# Side-chain substitutions in a nanobody against a DUF7455 domain

A phenylalanine on a helix, accompanied by leucines and a methionine from neighbouring loops and strands, marked the site on the target, a DUF7455 domain-containing protein from Actinomycetaceae. All structures here were modelled, so every effect on binding is a prediction rather than a measurement.

Target sequence: MNEVNEETVADTQTGLLVSDRCDLCGAQAFVEVVMNSGALLFCGHHARKFRDSYSKTAVKVNDYTHLLQA

Starting nanobody: QVQLVESGGGLVQAGGSLRLSCAASERTDSINNMGWFRQAPGKEREFVAAILFVIDYPDYADSVKGRFTISRDNNKNTISLQMNSLKPEDTAVYYCAASEIVGARLREEEYDHWGQGTQVTVSS

Co-folded model of the target and the binder:
């Protein structure tokens, strides 16, 4: 997996950067939940915990947690 | 325009409990965070608690963790703050606040809508 380049985030299937952090705990983020009014970033743990909740309202979910299982 | 109405303040002895409520003037899907701030005389307004609606995630100031519980009524844009084990230092005007921003741990300036405040007085 390549690191996400800031220049490519908006126009490719680029994932999250290593520097992107979970909004709840600060661990590396692997999920971006896009809403009309902003976005939330989650680590694998918090994404799994809240997936049912945020899926109800998300406009788009960029989920890269498959990368955690190699 | 969203208007916030607080209720439930009053006078209580130390160790007692109060429950504050805050209702938005009408149902709106644009509100994504609601919370409580408080201001004691001569002090800056400080964060107390907030809830992020999309995941029902509460956050609390360290000074109130374990004593206060924020909750949301799923049928409307209403939040409550259950305040237990009250101390004289909890005496303040409590303000309800709301934001359209979906982020966690919002700063005070990120809240766009504010109530008029309700007085909580804890006597020793």
């Amino acid at each position: 997996m390549n690191e996400v380049n800031e220049e490519t985030v908006a126009d490719t299937q680029t994932g999250l950067l290593v520097s992107d952090r979970c909004d709840l705990c600060g661990a590396q983020a692997f999920v971006e939940v896009v809403m009309n009014s902003g976005a939330l970033l989650f680590c694998g743990h918090h994404a799994r915990k809240f997936r049912d909740s945020y899926s109800k309202t998300a406009v788009k979910v960029n989920d890269y947690t498959h990368l955690l299982q190699a | 325009q969203v208007q916030l109405v607080e209720s439930g303040g009053g006078l209580v002895q130390a160790g007692g409990s109060l429950r504050l409520s805050c209702a938005a003037s009408e149902r709106t899907d644009s509100i994504n965070n609601m919370g409580w701030f408080r201001q004691a005389p001569g002090k800056e307004r400080e964060f107390v608690a907030a809830i992020l609606f999309v995941i029902d995630y509460p956050d609390y100031a360290d000074s109130v963790k374990g004593r206060f519980t924020i909750s949301r009524d799923n049928n409307k844009n209403t939040i409550s703050l259950q305040m237990n084990s009250l101390k004289p230092e909890d005496t303040a005007v409590y303000y309800c606040a709301a934001s359209e921003i979906v982020g966690a741990r919002l700063r005070e300036e990120e809240y766009d809508h504010w109530g008029q405040g309700t007085q909580v007085t804890v006597s020793s």

Both chains were numbered sequentially, without an antibody scheme. Initially, the binder's CDR2 residues L52, V54, I55 and Y57 covered target L24, M35, L40, F42, F50 and Y54. In CDR3, V102 lay against target M35, G38 and A39, and A104 against D23. CDR1 residue N32 and the backbone of binder E100 hydrogen-bonded to target S37. Each design was made from, and compared with, the best so far: the incumbent.

## Y57->M

Y57->M was predicted to diminish binding. The tyrosine had rested on target L24 and F50, whereas the methionine variant could not be placed reliably. A flexible chain may have been a poor substitute for a flat ring.

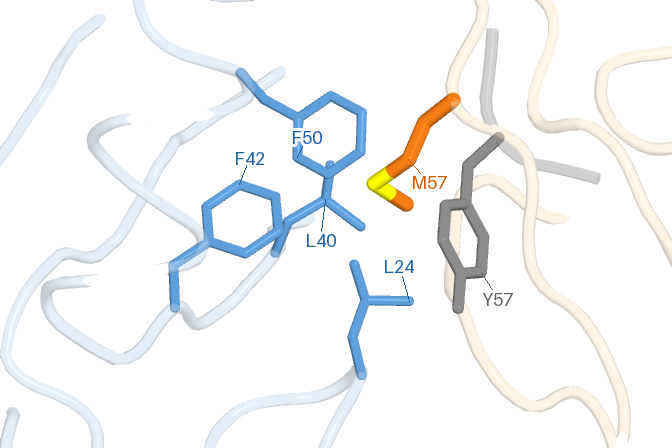
Y57->M near target L24 and F50, with the old side chain gray, the new orange and target residues blue. Only one of the repeated predictions is pictured each time, with dashes for its possible hydrogen bonds; the text follows the consensus of the predictions, so the two can differ.

## N32->E, V102->A and A104->I

Together, N32->E, V102->A and A104->I sharply diminished predicted binding. They altered the residues contacting target S37, M35 and D23, respectively, but without a dependable pose the cause remained unclear.

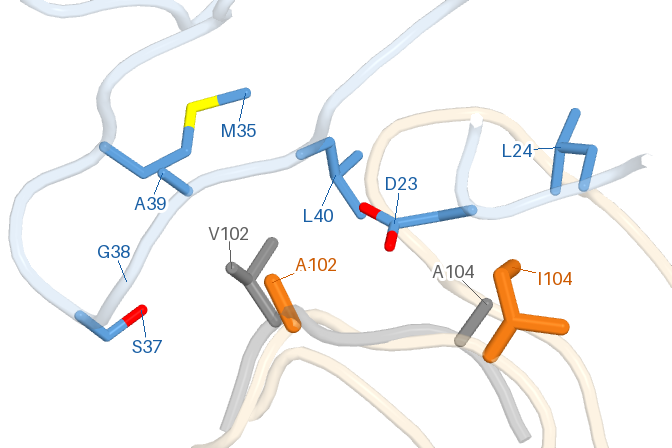
V102->A and A104->I, overlaid on the earlier pose, near target D23, L24 and M35.

## V102->F

With V102->F, predicted binding diminished. The ring added target S37 and L40 to the valine's contacts, but binder I55 lost target L24, suggesting that bulk here disturbed packing elsewhere.

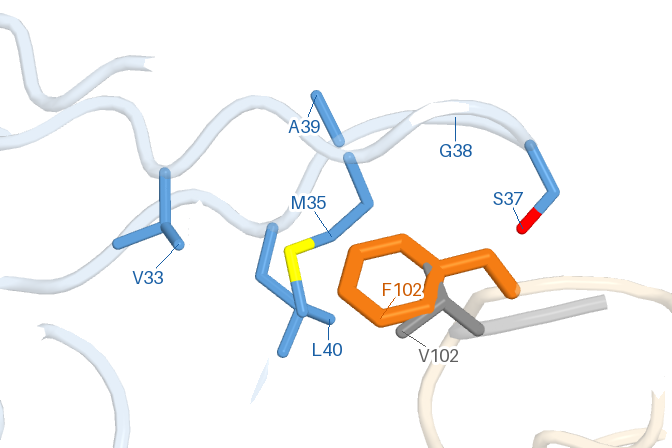
V102->F beside target M35, S37, G38, A39 and L40.

## V54->D, Y57->W and I101->S

Combining V54->D, Y57->W and I101->S was predicted to diminish binding greatly. No trustworthy pose emerged. Burying a carboxylate where valine had met target M35 and Y54 was a plausible cost, though not one tested alone.

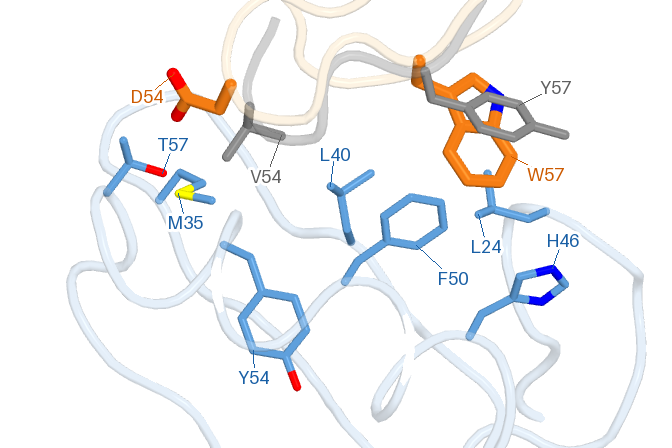
V54->D and Y57->W, overlaid on the earlier pose, near target L24, M35, F50 and Y54.

## N32->E, Y57->W and V102->A

The combination of N32->E, Y57->W and V102->A was predicted to boost binding and became the incumbent. E32 gave up the hydrogen bond to target S37 and only grazed M35. W57 offered target L24 and F50 a broader ring, while A102 kept M35 and formed a backbone-to-backbone hydrogen bond with S37. No single substitution could take the credit.

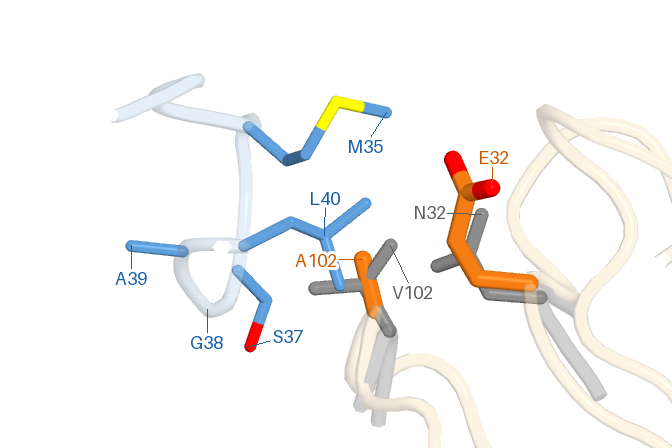
V102->A and N32->E near target M35, S37 and G38.

## L52->I, I55->S and G103->A

Predicted binding diminished steeply with L52->I, I55->S and G103->A, and the pose became uncertain. Binder L52 and G103 had bordered target L40, while I55 had spanned L24, F42 and F50, a hydrophobic patch that a small, polar serine probably could not cover.

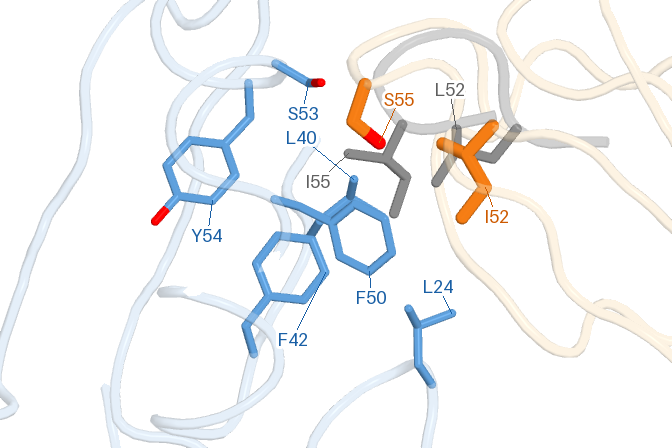
I55->S and L52->I near target L24, L40, F42 and F50.

## W57->Y, I101->R and R105->H

A design carrying W57->Y, I101->R and R105->H was predicted to diminish binding. Y57 retained target L24 but lost F50, and R101 merely brushed S37. H105 gained a hydrogen bond to the backbone of target D23, which apparently did not compensate.

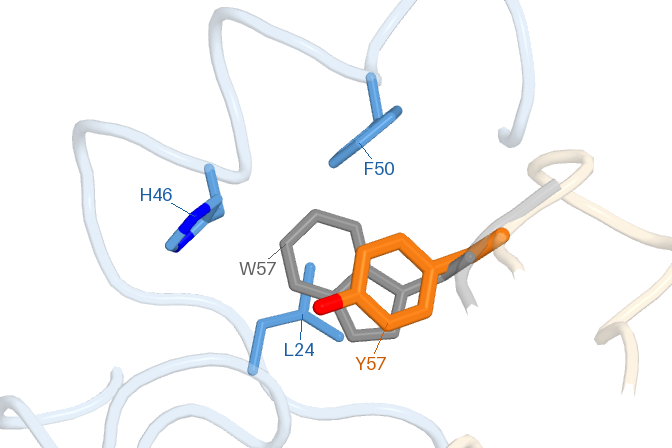
W57->Y beside target L24, H46 and F50.

## R105->G

On its own, R105->G greatly diminished predicted binding. The arginine had scarcely reached target D23, so its contacts did not explain the loss of a reliable pose. Glycine may have loosened CDR3 or removed an attraction to the aspartate.

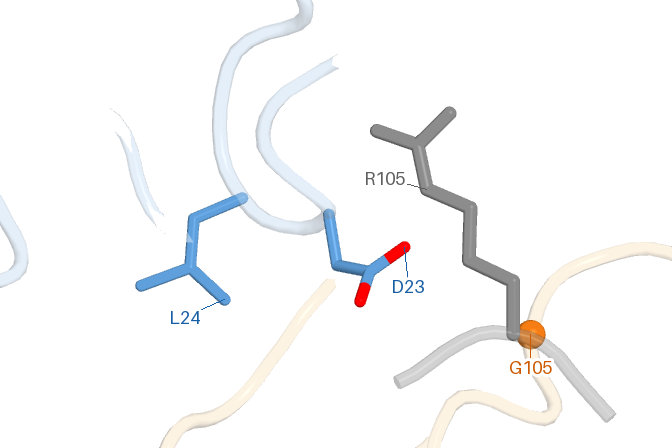
R105->G near target D23 and L24.

## A104->I

A104->I was predicted to boost binding and was carried forward. Alanine had only skimmed target D23, L24 and L40; isoleucine settled against D23 and L24, probably filling spare room. This incumbent differed from the design with only N32->E, V102->A and A104->I just by W57, pointing to the tryptophan's importance in that background.

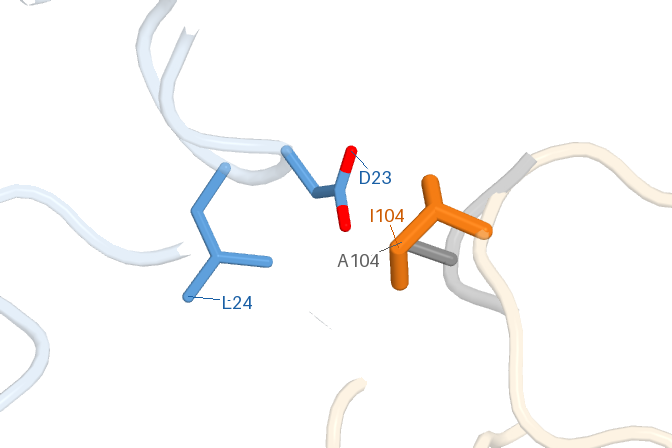
A104->I beside target D23 and L24.

## E32->D, V54->H and I101->F

Introducing E32->D, V54->H and I101->F diminished predicted binding severely, leaving no credible pose. Of the replaced residues, only V54 had made substantial contact, with target M35 and Y54, so the larger, polar histidine was a likely contributor.

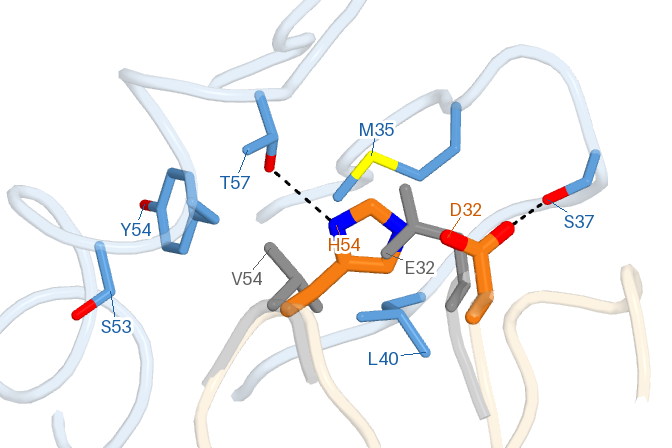
V54->H and E32->D near target M35, S37 and Y54.

## I55->L

Binding was predicted to diminish with I55->L. Leucine kept target L24, F42 and F50 and added L40, so the contacts did not account for the result. Isoleucine's branching close to the backbone may have fitted better.

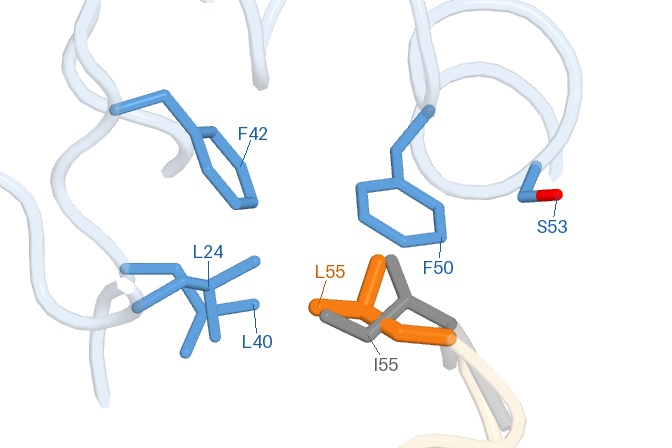
I55->L among target L24, L40, F42 and F50.

## W57->G and G103->F

Pairing W57->G with G103->F was predicted to diminish binding markedly. The pair stripped the ring from target L24 and F50 and added bulk where glycine had lain close to L40. Either could explain why no convincing pose remained.

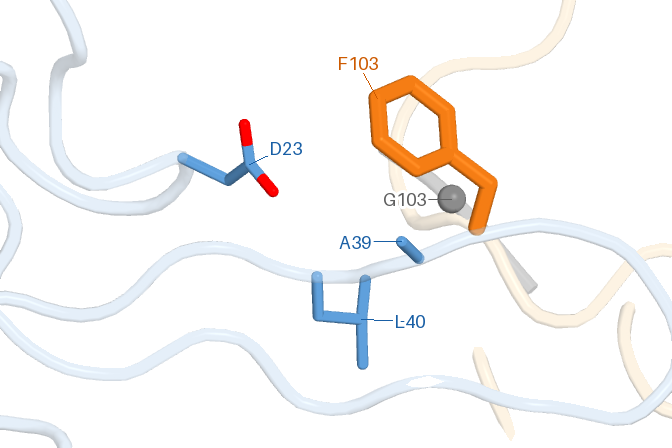
G103->F, overlaid on the earlier pose, near target D23, A39 and L40.

## W57->I and I104->K

W57->I with I104->K also diminished predicted binding substantially. Both original residues had leaned on target L24, and the variant lacked a dependable pose. Any attraction between lysine and target D23 seemingly could not offset the altered packing.

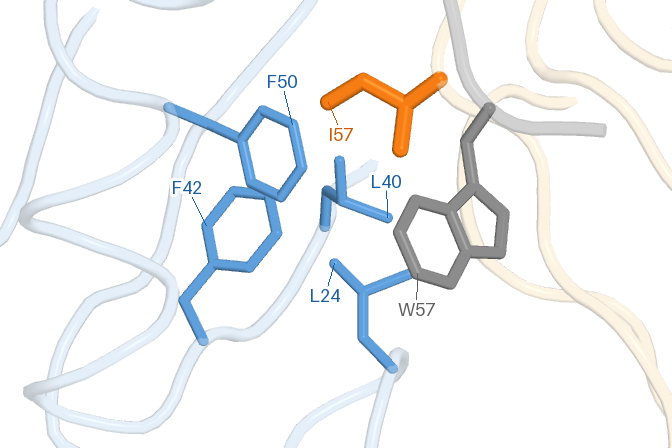
W57->I near target L24, F42 and F50.

## V54->W

V54->W alone was predicted to diminish binding greatly. Tryptophan added target V33, L40 and F42 to the valine's contacts, and the backbones of binder E100 and A102 gained hydrogen bonds to S37. However, binder I104 shifted from target L24 to L40, suggesting that the large ring forced a less favourable fit.

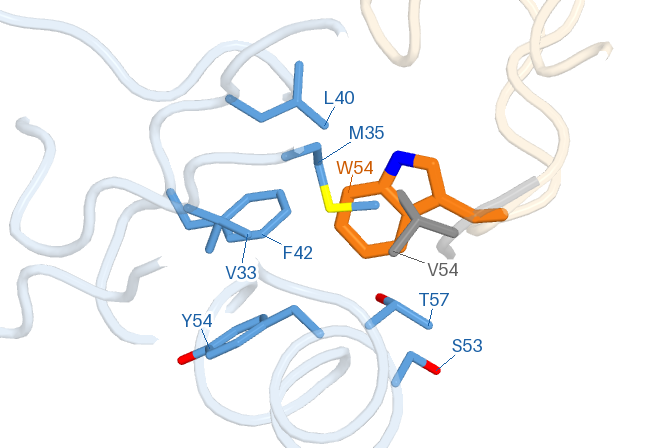
V54->W among target V33, M35, L40, F42 and Y54.

## L52->Y, I55->T and G103->A

Under L52->Y, I55->T and G103->A, predicted binding diminished drastically and no reliable placement was found. Threonine brought a hydroxyl to the position facing target L24, F42 and F50, while the other substitutions may have crowded L40.

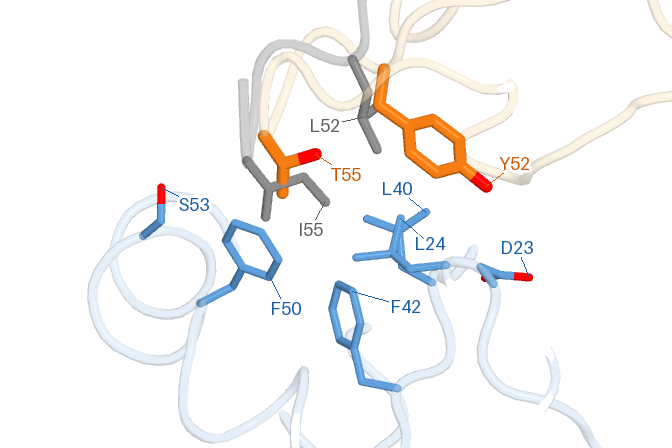
I55->T and L52->Y near target L24, L40, F42 and F50.

## E32->W, I55->Y and A102->W

The set E32->W, I55->Y and A102->W was predicted to diminish binding strongly. Three large rings replaced residues facing target M35 and the patch around F50. Crowding was plausible, but the uncertain pose could not locate it.

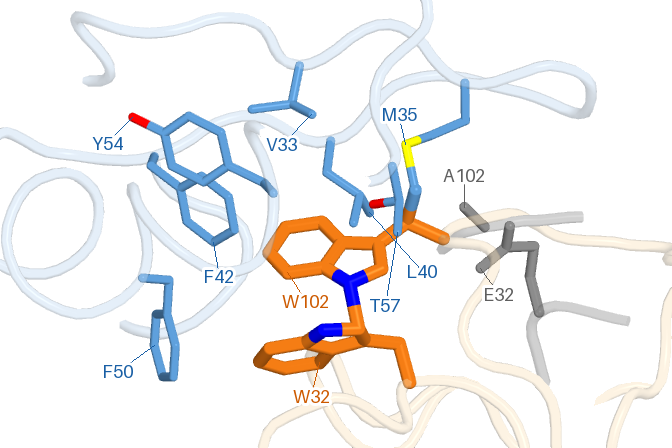
A102->W and E32->W near target M35, Y54 and T57.

## E32->V and A102->Y

E32->V together with A102->Y was predicted to boost binding, and both were retained. V32 made no persistent target contact. Y102 preserved the packing on target M35 and the backbone bond with S37, and also reached T57. That reach may have helped, as may removing the glutamate's charge. Since phenylalanine at 102 had fared worse in the starting background, a ring alone did not guarantee a gain.

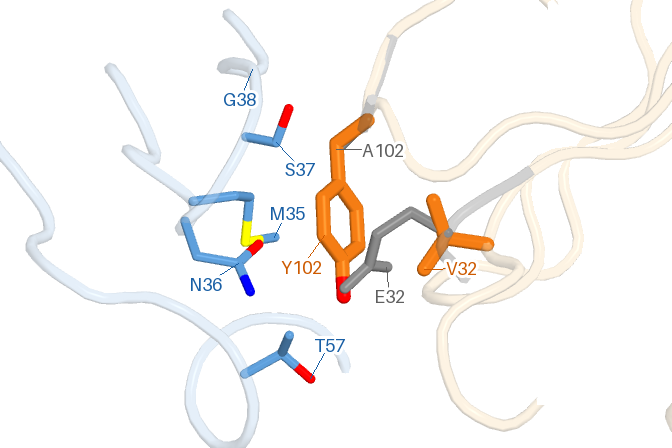
A102->Y and E32->V near target M35, S37 and T57.

## The resulting nanobody

This last incumbent was the best overall. It carried N32->V, Y57->W, V102->Y and A104->I, had a confidently modelled interface, and was predicted to bind far better than the start.

Final nanobody: QVQLVESGGGLVQAGGSLRLSCAASERTDSIVNMGWFRQAPGKEREFVAAILFVIDWPDYADSVKGRFTISRDNNKNTISLQMNSLKPEDTAVYYCAASEIYGIRLREEEYDHWGQGTQVTVSS

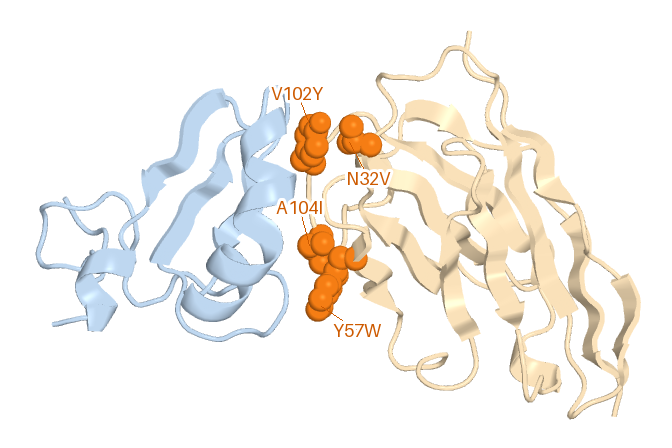
The final complex, with the target pale blue, the binder pale orange and side chains differing from the start as orange spheres.

## What the target wants from a binder

The predictions favoured closely fitted hydrophobic packing. In CDR2, that meant leucine at 52 against target L40, a compact valine at 54 against M35, isoleucine at 55 across L24, F42 and F50, and tryptophan at 57 on L24 and F50. In CDR3, they favoured isoleucine at 104 against target D23 and L24 and, alongside binder V32, tyrosine at 102 contacting target M35 and T57, with its backbone bonded to S37.

They argued against tryptophan at binder position 54, leucine at 55, methionine at 57 and glycine at 105. Polar residues at 54 or 55 and replacements of L52 or G103 also looked unfavourable, although these were tested only in combination. Extra contacts were a poor guide, particularly when they came at the expense of packing on target L24.